# Mutating a minibinder against 5-formyltetrahydrofolate cyclo-ligase

The target is 5-formyltetrahydrofolate cyclo-ligase from Eubacteriales.

Target sequence: MERRKLSVHPPALSGLSKGELRSRILSARKALNGEERLVWDSRIRERLLALPEILEADTVYCYADVRNEAGTELLIRDLLSRGVRVALPRVEGKEMFFYYIGGPGDIEPGFMNIPEPGPACRPAEKQTAPVIVPGLVFGRDFFRIGYGGGFYDRFFEREPVHWKAAICYEFQLTDAVFSEEHDVRMDCIVTPDRCLKRK

Starting binder sequence: MFNDLSPDELYEFFQQASKSDLKKGFKILGKDPVENFSHDELVDILFDFFEYYKNFPDDYSEEAKEAFEEAFEYLEENQ

Here is the predicted structure of the unmutated complex.
């Protein structure tokens, strides 16, 4: 497959309202075709699996992608096949807790139609596990704008020592995030094109 | 109807609703009441729900689509 010209430009950060920024990124995600996503997800997976923090981990906290987020299905499968324990989040009230899964049969529709570990899954209590973090927008200052409700921010307040690897597509990366969203910084950001490490 | 609102108009629509009405809209979408969310958090969540639905309608069942219409109608009638 030859290089494909991308028609999507990152939205300008200045002057955009929070709602307008969210809507532009969602529209750009909607415009992705399946072939582009497969290539980009493969590049993200390769870069993640080359990171020592992931490669040497016995447990990884991940997420199940929805609505053209950076895809995790093959990443999760690869981790499980290597004997790495994988945990996914379940929302319980305002809080988010991670539970081990053994494969797709452990995942059910949950809060807001987001796939969640089923009720039989055991809690993950590995507070040093690296966490693969989704988001809507990531800044080169390693802050993120997540989806509404602040679930990851509250999770990281409760369990602050996790190494945090954000993954996203290049168009979700911007120079800076809104200042009111400066609660938690990622340790790295991985896109199809690069890996940005904090420091 | 909410499809005709710009993102800023939709965000303002939710901002203008009371916390109590936002919680009812959230419940109409088929979710348990979230007792400890602030007004701002409820606005952000509902905005994201509706924007996701507008962009990915084929991901939703007919029951879910009806719930979005009902929630919006409730909130519109109570402003």
């Amino acid at each position: 497959m030859e290089r494909r010209k991308l028609s999507v430009h990152p939205p300008a950060l200045s002057g955009l309202s929070k709602g307008e920024l969210r809507s532009r990124i969602l529209s750009a995600r909607k415009a992705l075709n399946g072939e582009e996503r497969l290539v980009w997800d493969s590049r993200i997976r390769e870069r993640l699996l080359a990171l020592p923090e992931i490669l040497e981990a016995d447990t990884v906290y991940c997420y199940a992608d929805v609505r053209n987020e950076a895809g995790t299905e093959l990443l999760i499968r690869d981790l499980l096949s290597r004997g790495v324990r994988v945990a996914l989040p379940r929302v319980e009230g305002k809080e988010m807790f991670f539970y081990y899964i053994g494969g797709p049969g452990d995942i059910e529709p949950g809060f807001m139609n987001i796939p969640e570990p089923g009720p039989a899954c055991r809690p993950a209590e590995k507070q040093t596990a690296p966490v693969i973090v989704p988001g809507l927008v990531f800044g080169r200052d390693f802050f993120r704008i997540g989806y509404g409700g602040g679930f990851y921010d509250r999770f990281f307040e409760r369990e602050p020592v996790h190494w945090k690897a954000a993954i996203c597509y290049e168009f979700q990366l911007t120079d800076a995030v809104f200042s009111e969203e400066h609660d938690v910084r990622m340790d790295c950001i991985v896109t199809p094109d690069r890996c940005l490490k904090r420091k | 109807m909410f499809n005709d609102l710009s993102p800023d108009e939709l965000y303002e629509f939710f901002q203008q609703a009371s916390k109590s009405d936002l919680k009812k809209g959230f419940k109409i979408l088929g979710k348990d009441p979230v007792e400890n969310f602030s007004h701002d958090e409820l606005v952000d969540i509902l905005f994201d729900f509706f924007e996701y639905y507008k962009n990915f309608p084929d991901d939703y069942s007919e029951e879910a689509k009806e719930a979005f219409e009902e929630a919006f109608e409730y909130l519109e009638e109570n402003q």

All structures and effects on binding described here are computed predictions that have not been tested by experiment.

## 1. E41K+F56R

The starting design serves as the first reference. In its helix 3, E41 forms salt bridges with target K94 and R154, while its loop residue F56 rests against target K30, R67 and N68. The mutant makes both positions positive.

The predicted effect of E41K+F56R is to reduce binding sharply, and the reference stands. No reliable bound arrangement emerges. Repulsion is a plausible cause, since both new charges would face basic residues, but their separate effects are unknown.

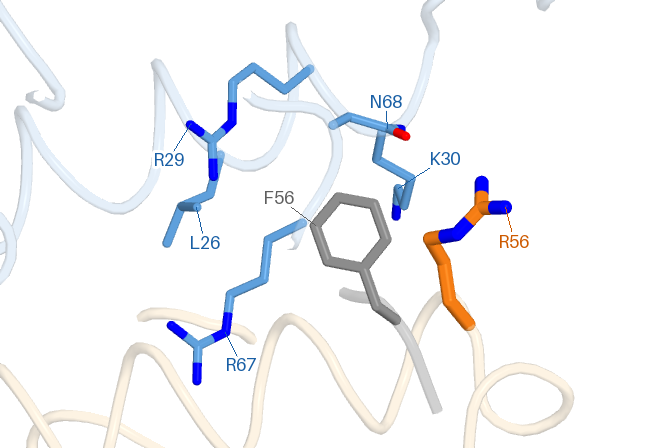
Binder mutation F56R, with the old side chain in gray, the new one in orange and target L26, R29, K30, R67 and N68 in blue. Only one of the repeated predictions is pictured each time, with dashes for its possible hydrogen bonds; a bond that most other predictions lack is treated as absent in the text.

## 2. N55G

Binder N55, in helix 3, lies against target L26 and K30. Glycine removes its side chain.

For N55G, predicted binding is essentially unaffected, and the mutation is not kept. G55 only grazes K30, while binder Y11 reaches target K18 and binder D44 pairs with target R22. Either the asparagine contributes little or these gains offset its loss.

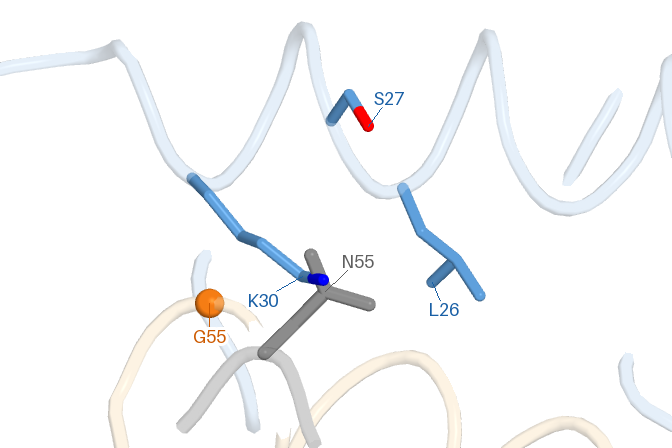
Binder N55G beside target L26, S27 and K30.

## 3. F26R+D44A

Binder F26, in helix 2, contacts target F111, and binder D44, in helix 3, forms a salt bridge with target K18.

In this binder, F26R+D44A reduces predicted binding, so the reference is unchanged. The mutant cannot be placed on the target with confidence. Losing an aromatic contact, losing an acid and adding a positive charge could each contribute.

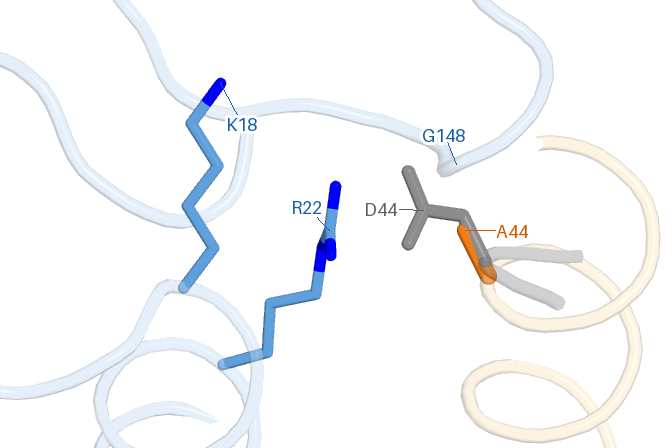
Binder D44A with target K18, R22 and G148.

## 4. F49L

F49, in binder helix 3, sits against target M112. Leucine is a smaller hydrophobic residue with no ring.

With F49L in place, the target is predicted to be engaged about as well as by the reference, which is retained. L49 still touches M112, suggesting that this contact does not require an aromatic side chain.

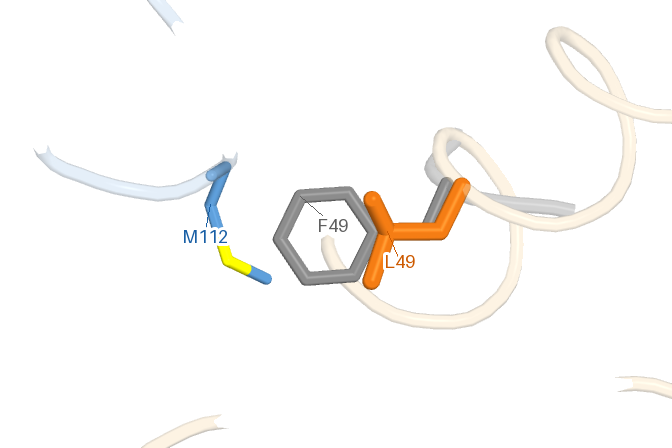
Binder F49L next to target M112.

## 5. K31L+F49W

Binder loop residue K31 brushes the target stretch from G110 to N113, and binder F49 meets M112 within it. The mutant removes a charge and enlarges a ring.

K31L+F49W leaves predicted affinity about where it is, and neither mutation is carried forward. L31 settles against target F111, and W49 spans target F111, M112 and I114. The added hydrophobic contact brings no evident net benefit, for reasons the contacts do not reveal.

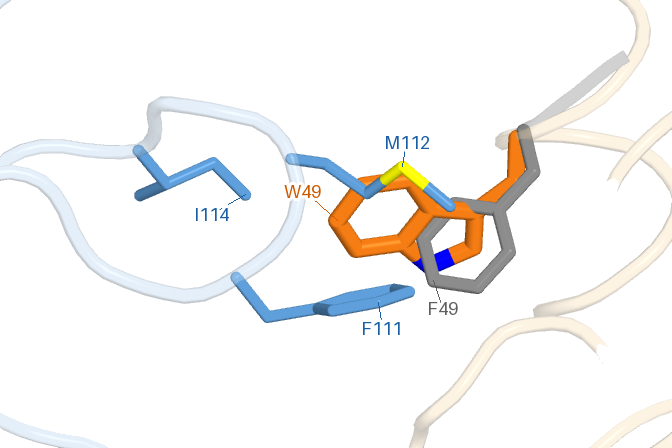
Binder F49W with target F111, M112 and I114.

## 6. I45Y+N55Y

Two positions in binder helix 3 become tyrosine. I45 lies over target G148 and G149, and N55 touches target L26 and K30.

What I45Y+N55Y does is boost predicted binding greatly, and this mutant becomes the reference. Y45 contacts target G149 and F151. Y55 hydrogen-bonds to target S23 and lies along L26 and S27 of the same helix. Binder F49 also gains target I114, while binder N36 loses its packing against target K94. The large rings probably cover the surface more fully, although neither can be credited alone.

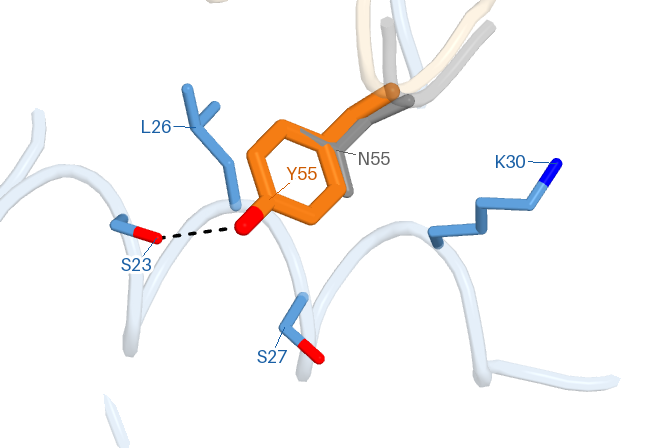
Binder N55Y alongside target S23, L26, S27 and K30.

## 7. L29F

L29, in binder helix 2, nestles against target F111 and M112. Phenylalanine adds hydrophobic bulk.

In the case of L29F, predicted binding suffers, and leucine stays. F29 keeps both partners, but binder F49 loses target I114. The rigid ring may disturb neighboring packing without gaining a partner of its own.

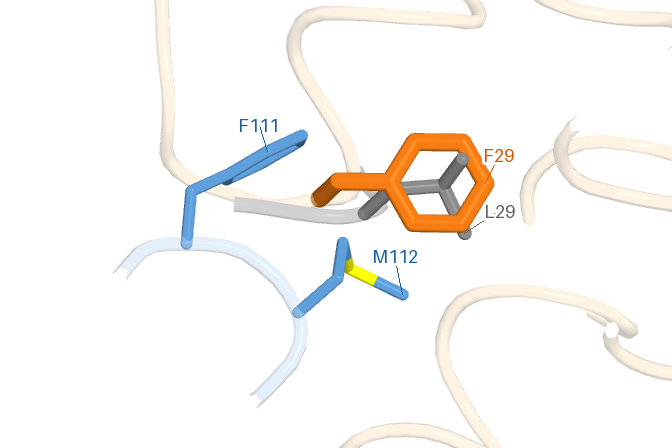
Binder L29F with target F111 and M112.

## 8. F37H+F47L

Binder loop residue F37 leans on target K94 and F151. F47, in binder helix 3, covers target G19 and R22.

In this design, F37H+F47L lowers computed affinity and is set aside. H37 keeps K94 but loses F151, and L47 makes only faint contact with R22. Reduced packing at either site, or both, is the likely cause.

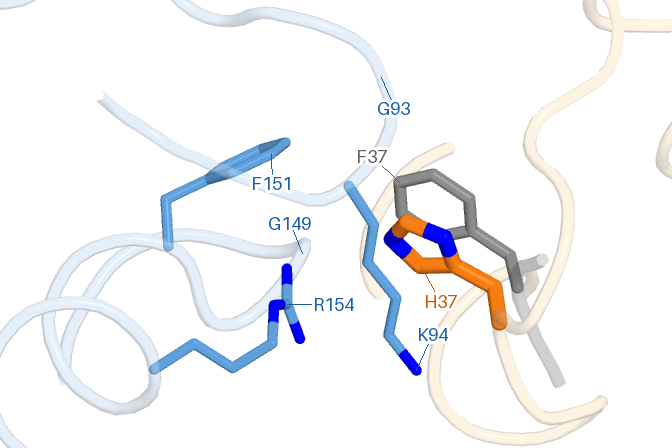
Binder F37H near target K94, F151 and R154.

## 9. K31W+D44Y

In the current reference, binder K31 rests on target F111, and binder D44 only skims target G148. Both charged residues become aromatic.

With K31W+D44Y in place, modeled binding is far weaker than that of the reference, which stands. No dependable complex is obtained, so the new contacts are unknown. Crowding by either ring is possible, as is a cost from removing an acid near a basic surface.

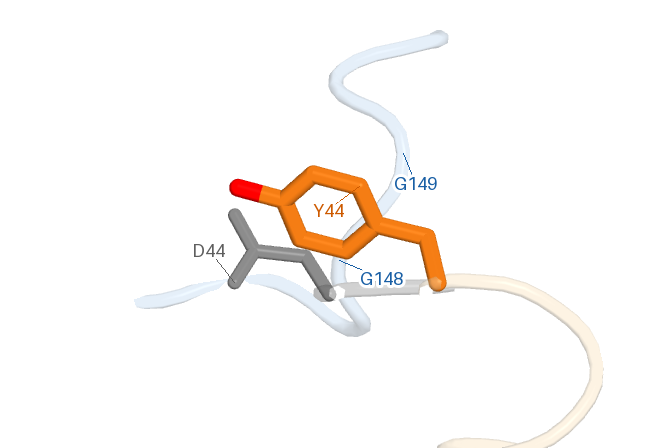
Binder D44Y beside target G148 and G149.

## 10. F56Y

Binder F56 sits among target R29, K30, R67 and N68. Tyrosine adds just a hydroxyl to its ring.

F56Y weakens predicted affinity severely and is discarded. Of those partners, Y56 retains only K30. Binder L29 loses target F111 and binder F49 loses target I114, although binder N36 regains packing with target K94. The hydroxyl may not fit here, displacing the ring and shifting the wider interface.

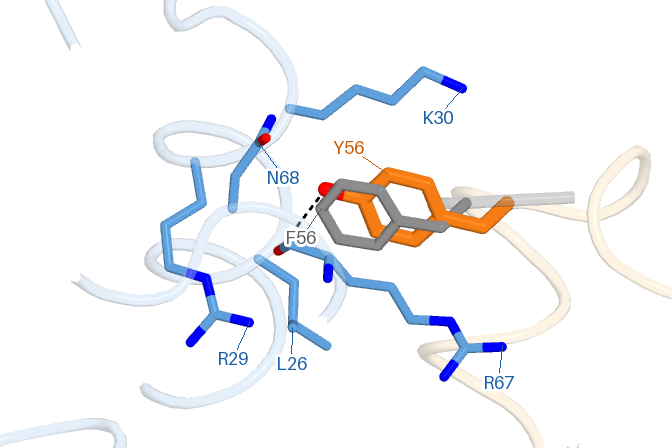
Binder F56Y with target R29, K30, R67 and N68.

## 11. P7F+Y45F

P7, in binder helix 1, touches target G19 and S23, while binder Y45 contacts target G149 and F151.

The expected effect of P7F+Y45F is to reduce binding, so neither is adopted. F45 keeps the tyrosine's partners, and F7 meets target G19 and R22. Binder E51 gains target R22 and L26, and binder D8 escapes the like charge of target E20. However, D8 loses its hydrogen bond to target S17, and binder F37 loses target F151. The losses may outweigh the gains, but they cannot be assigned to one mutation.

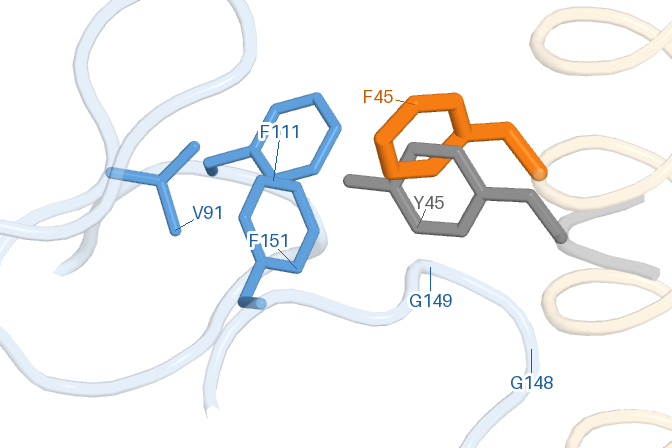
Binder Y45F near target F111, G148, G149 and F151.

## 12. K31F

Binder K31, which lies against target F111, now changes on its own to phenylalanine.

For K31F, predicted binding suffers badly, and lysine remains. F31 contacts target F111 and M112, but binder L29 loses both, and binder F37 loses target F151. The ring appears to compete with L29 for the same surface. This would fit the earlier paired mutants, in which leucine is tolerated here and the tryptophan variant fares poorly.

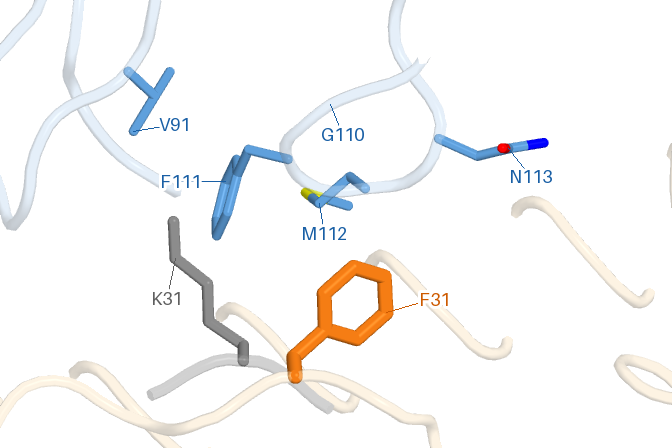
Binder K31F beside target G110, F111, M112 and N113.

## 13. Y52D

Y52, in binder helix 3, contacts target L26, R67 and Y147. Aspartate replaces its ring with a short acidic group.

In this binder, Y52D boosts predicted binding and gives the new reference. D52 forms a salt bridge with target R22 and still touches R67, while binder D48 gains packing against R22. Between these arginines, a smaller polar residue seems to suit the site better than a bulky ring.

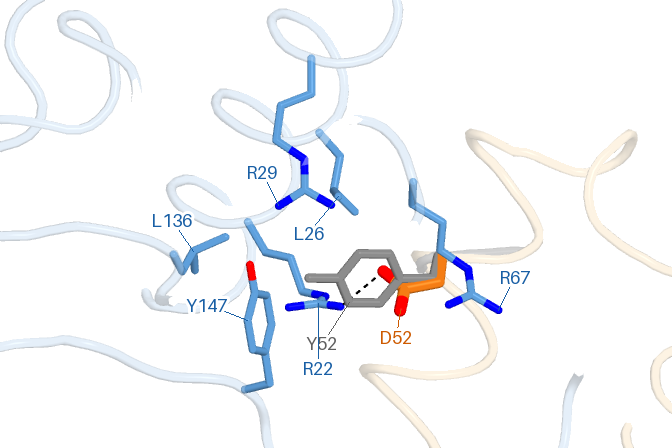
Binder Y52D among target R22, L26, R67 and Y147.

## 14. F49I

Binder F49 now lies against target F111 and M112. Isoleucine is smaller and branches close to the backbone.

With F49I in place, the target is predicted to be engaged better than by the reference, and the mutation is carried forward. I49 contacts F111 and gains no new partner, so the contacts do not explain the improvement. Its shape may matter, although the neutral leucine and tryptophan mutants come from an earlier background.

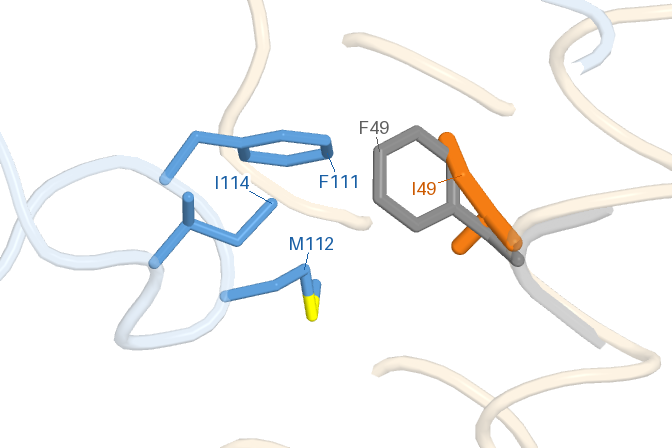
Binder F49I with target F111, M112 and I114.

## 15. K31F+Y45L

Binder K31 touches target F111, and binder Y45 covers target G149 and F151. The mutant adds a ring at the first site and removes one at the second.

K31F+Y45L weakens expected affinity, leaving the reference in place. F31 stays on F111, while L45 contacts target G148 and G149 but not F151. That loss may matter, though K31F is unfavorable alone in mutant 12 and could account for the decline.

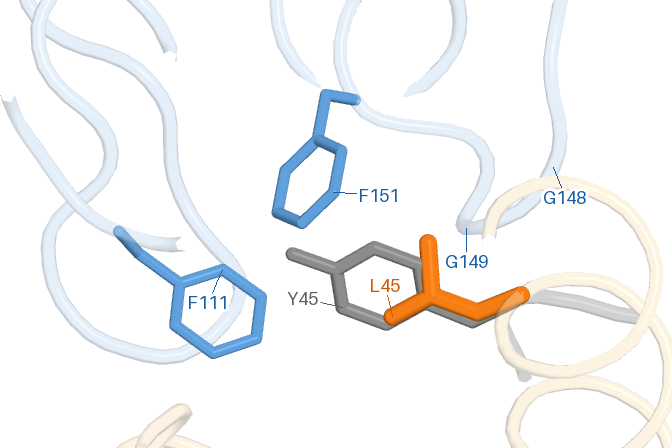
Binder Y45L near target G148, G149 and F151.

## 16. D52Q+A64Q

Binder D52 pairs with target R22 and touches target R67. A64, in binder helix 4, has no consistent contact with the target.

What D52Q+A64Q does is raise predicted affinity, making this mutant the reference. Q52 gives up the salt bridge but hydrogen-bonds to R67, and Q64 hydrogen-bonds to target N113. Binder D59 adds a backbone hydrogen bond to N113, and binder E51 reaches target L26. Together these interactions probably outweigh the lost ion pair, though each mutation's share is unresolved.

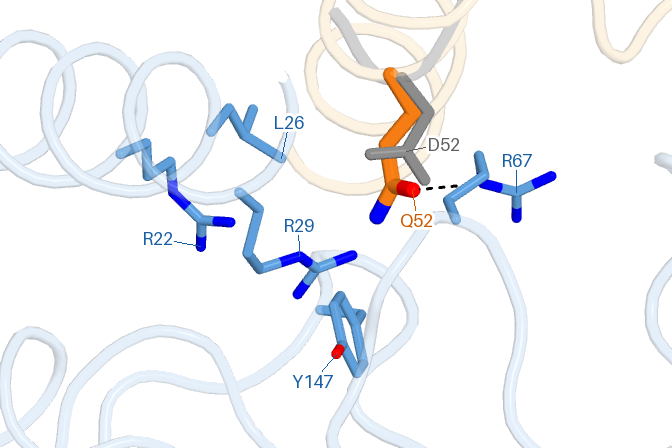
Binder D52Q among target R22, L26, R67 and Y147.

## 17. D48Y

D48, in binder helix 3, forms a salt bridge with target R22 and lies against target Y147 and G148.

In the case of D48Y, predicted binding declines, and aspartate is kept. Y48 reaches target L26, L136 and Y147, and binder D44 takes over the bridge to R22. Binder P7 and D8 gain packing, but D44 leaves target G148, binder Y45 loses its backbone hydrogen bond to G148, and binder E51 loses L26. The ring may lift helix 3 away from the target's glycine-rich loop.

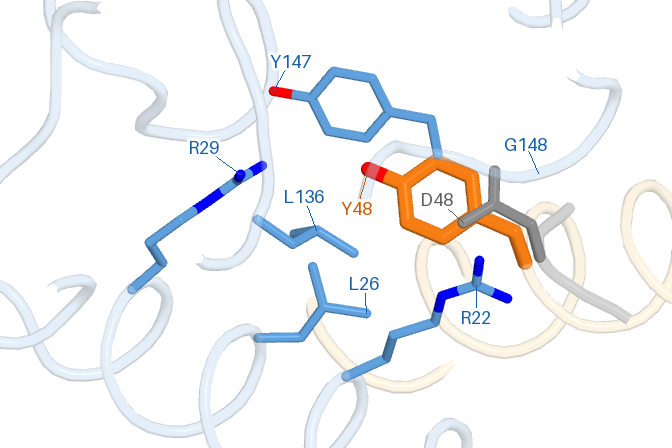
Binder D48Y with target R22, L26, L136, Y147 and G148.

## The final design and what the predictions favor

The best design is mutant 16, which carries I45Y+F49I+Y52Q+N55Y+A64Q relative to the start. It is predicted to bind far better than the starting binder, and its interface is modeled with confidence.

Final binder sequence: MFNDLSPDELYEFFQQASKSDLKKGFKILGKDPVENFSHDELVDYLFDIFEQYKYFPDDYSEEQKEAFEEAFEYLEENQ

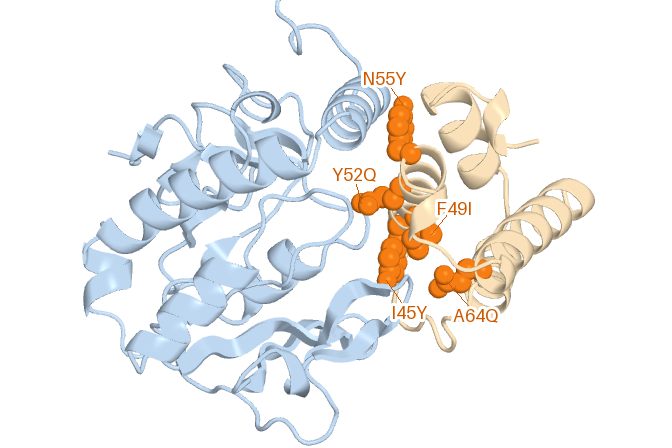
The final complex, with the target in pale blue, the binder in pale orange and side chains that differ from the start as orange spheres.

The predictions favor an interface built on binder helix 3, with acids at 41 and 48 facing target K94, R154 and R22. Tyrosines at 45 and 55, supported as a pair, cover target F151 and the helix around target L26. Position 49 does best with isoleucine against target F111 and M112. Position 52 favors a smaller polar residue over tyrosine: aspartate or, better, glutamine together with binder Q64, which reaches target N113.

Around this helix, the models favor keeping binder L29 and K31 on target F111, binder F37 on target K94 and F151, and binder F56 beside target R29 and R67. They disfavor aromatic rings at 29, 31 and 48, and even an added hydroxyl at 56. Paired mutants also caution against positive charges at 41 and 56, replacing D44, and shrinking F37 and F47. Extra bulk appears useful only where it leaves the main neighboring contacts intact.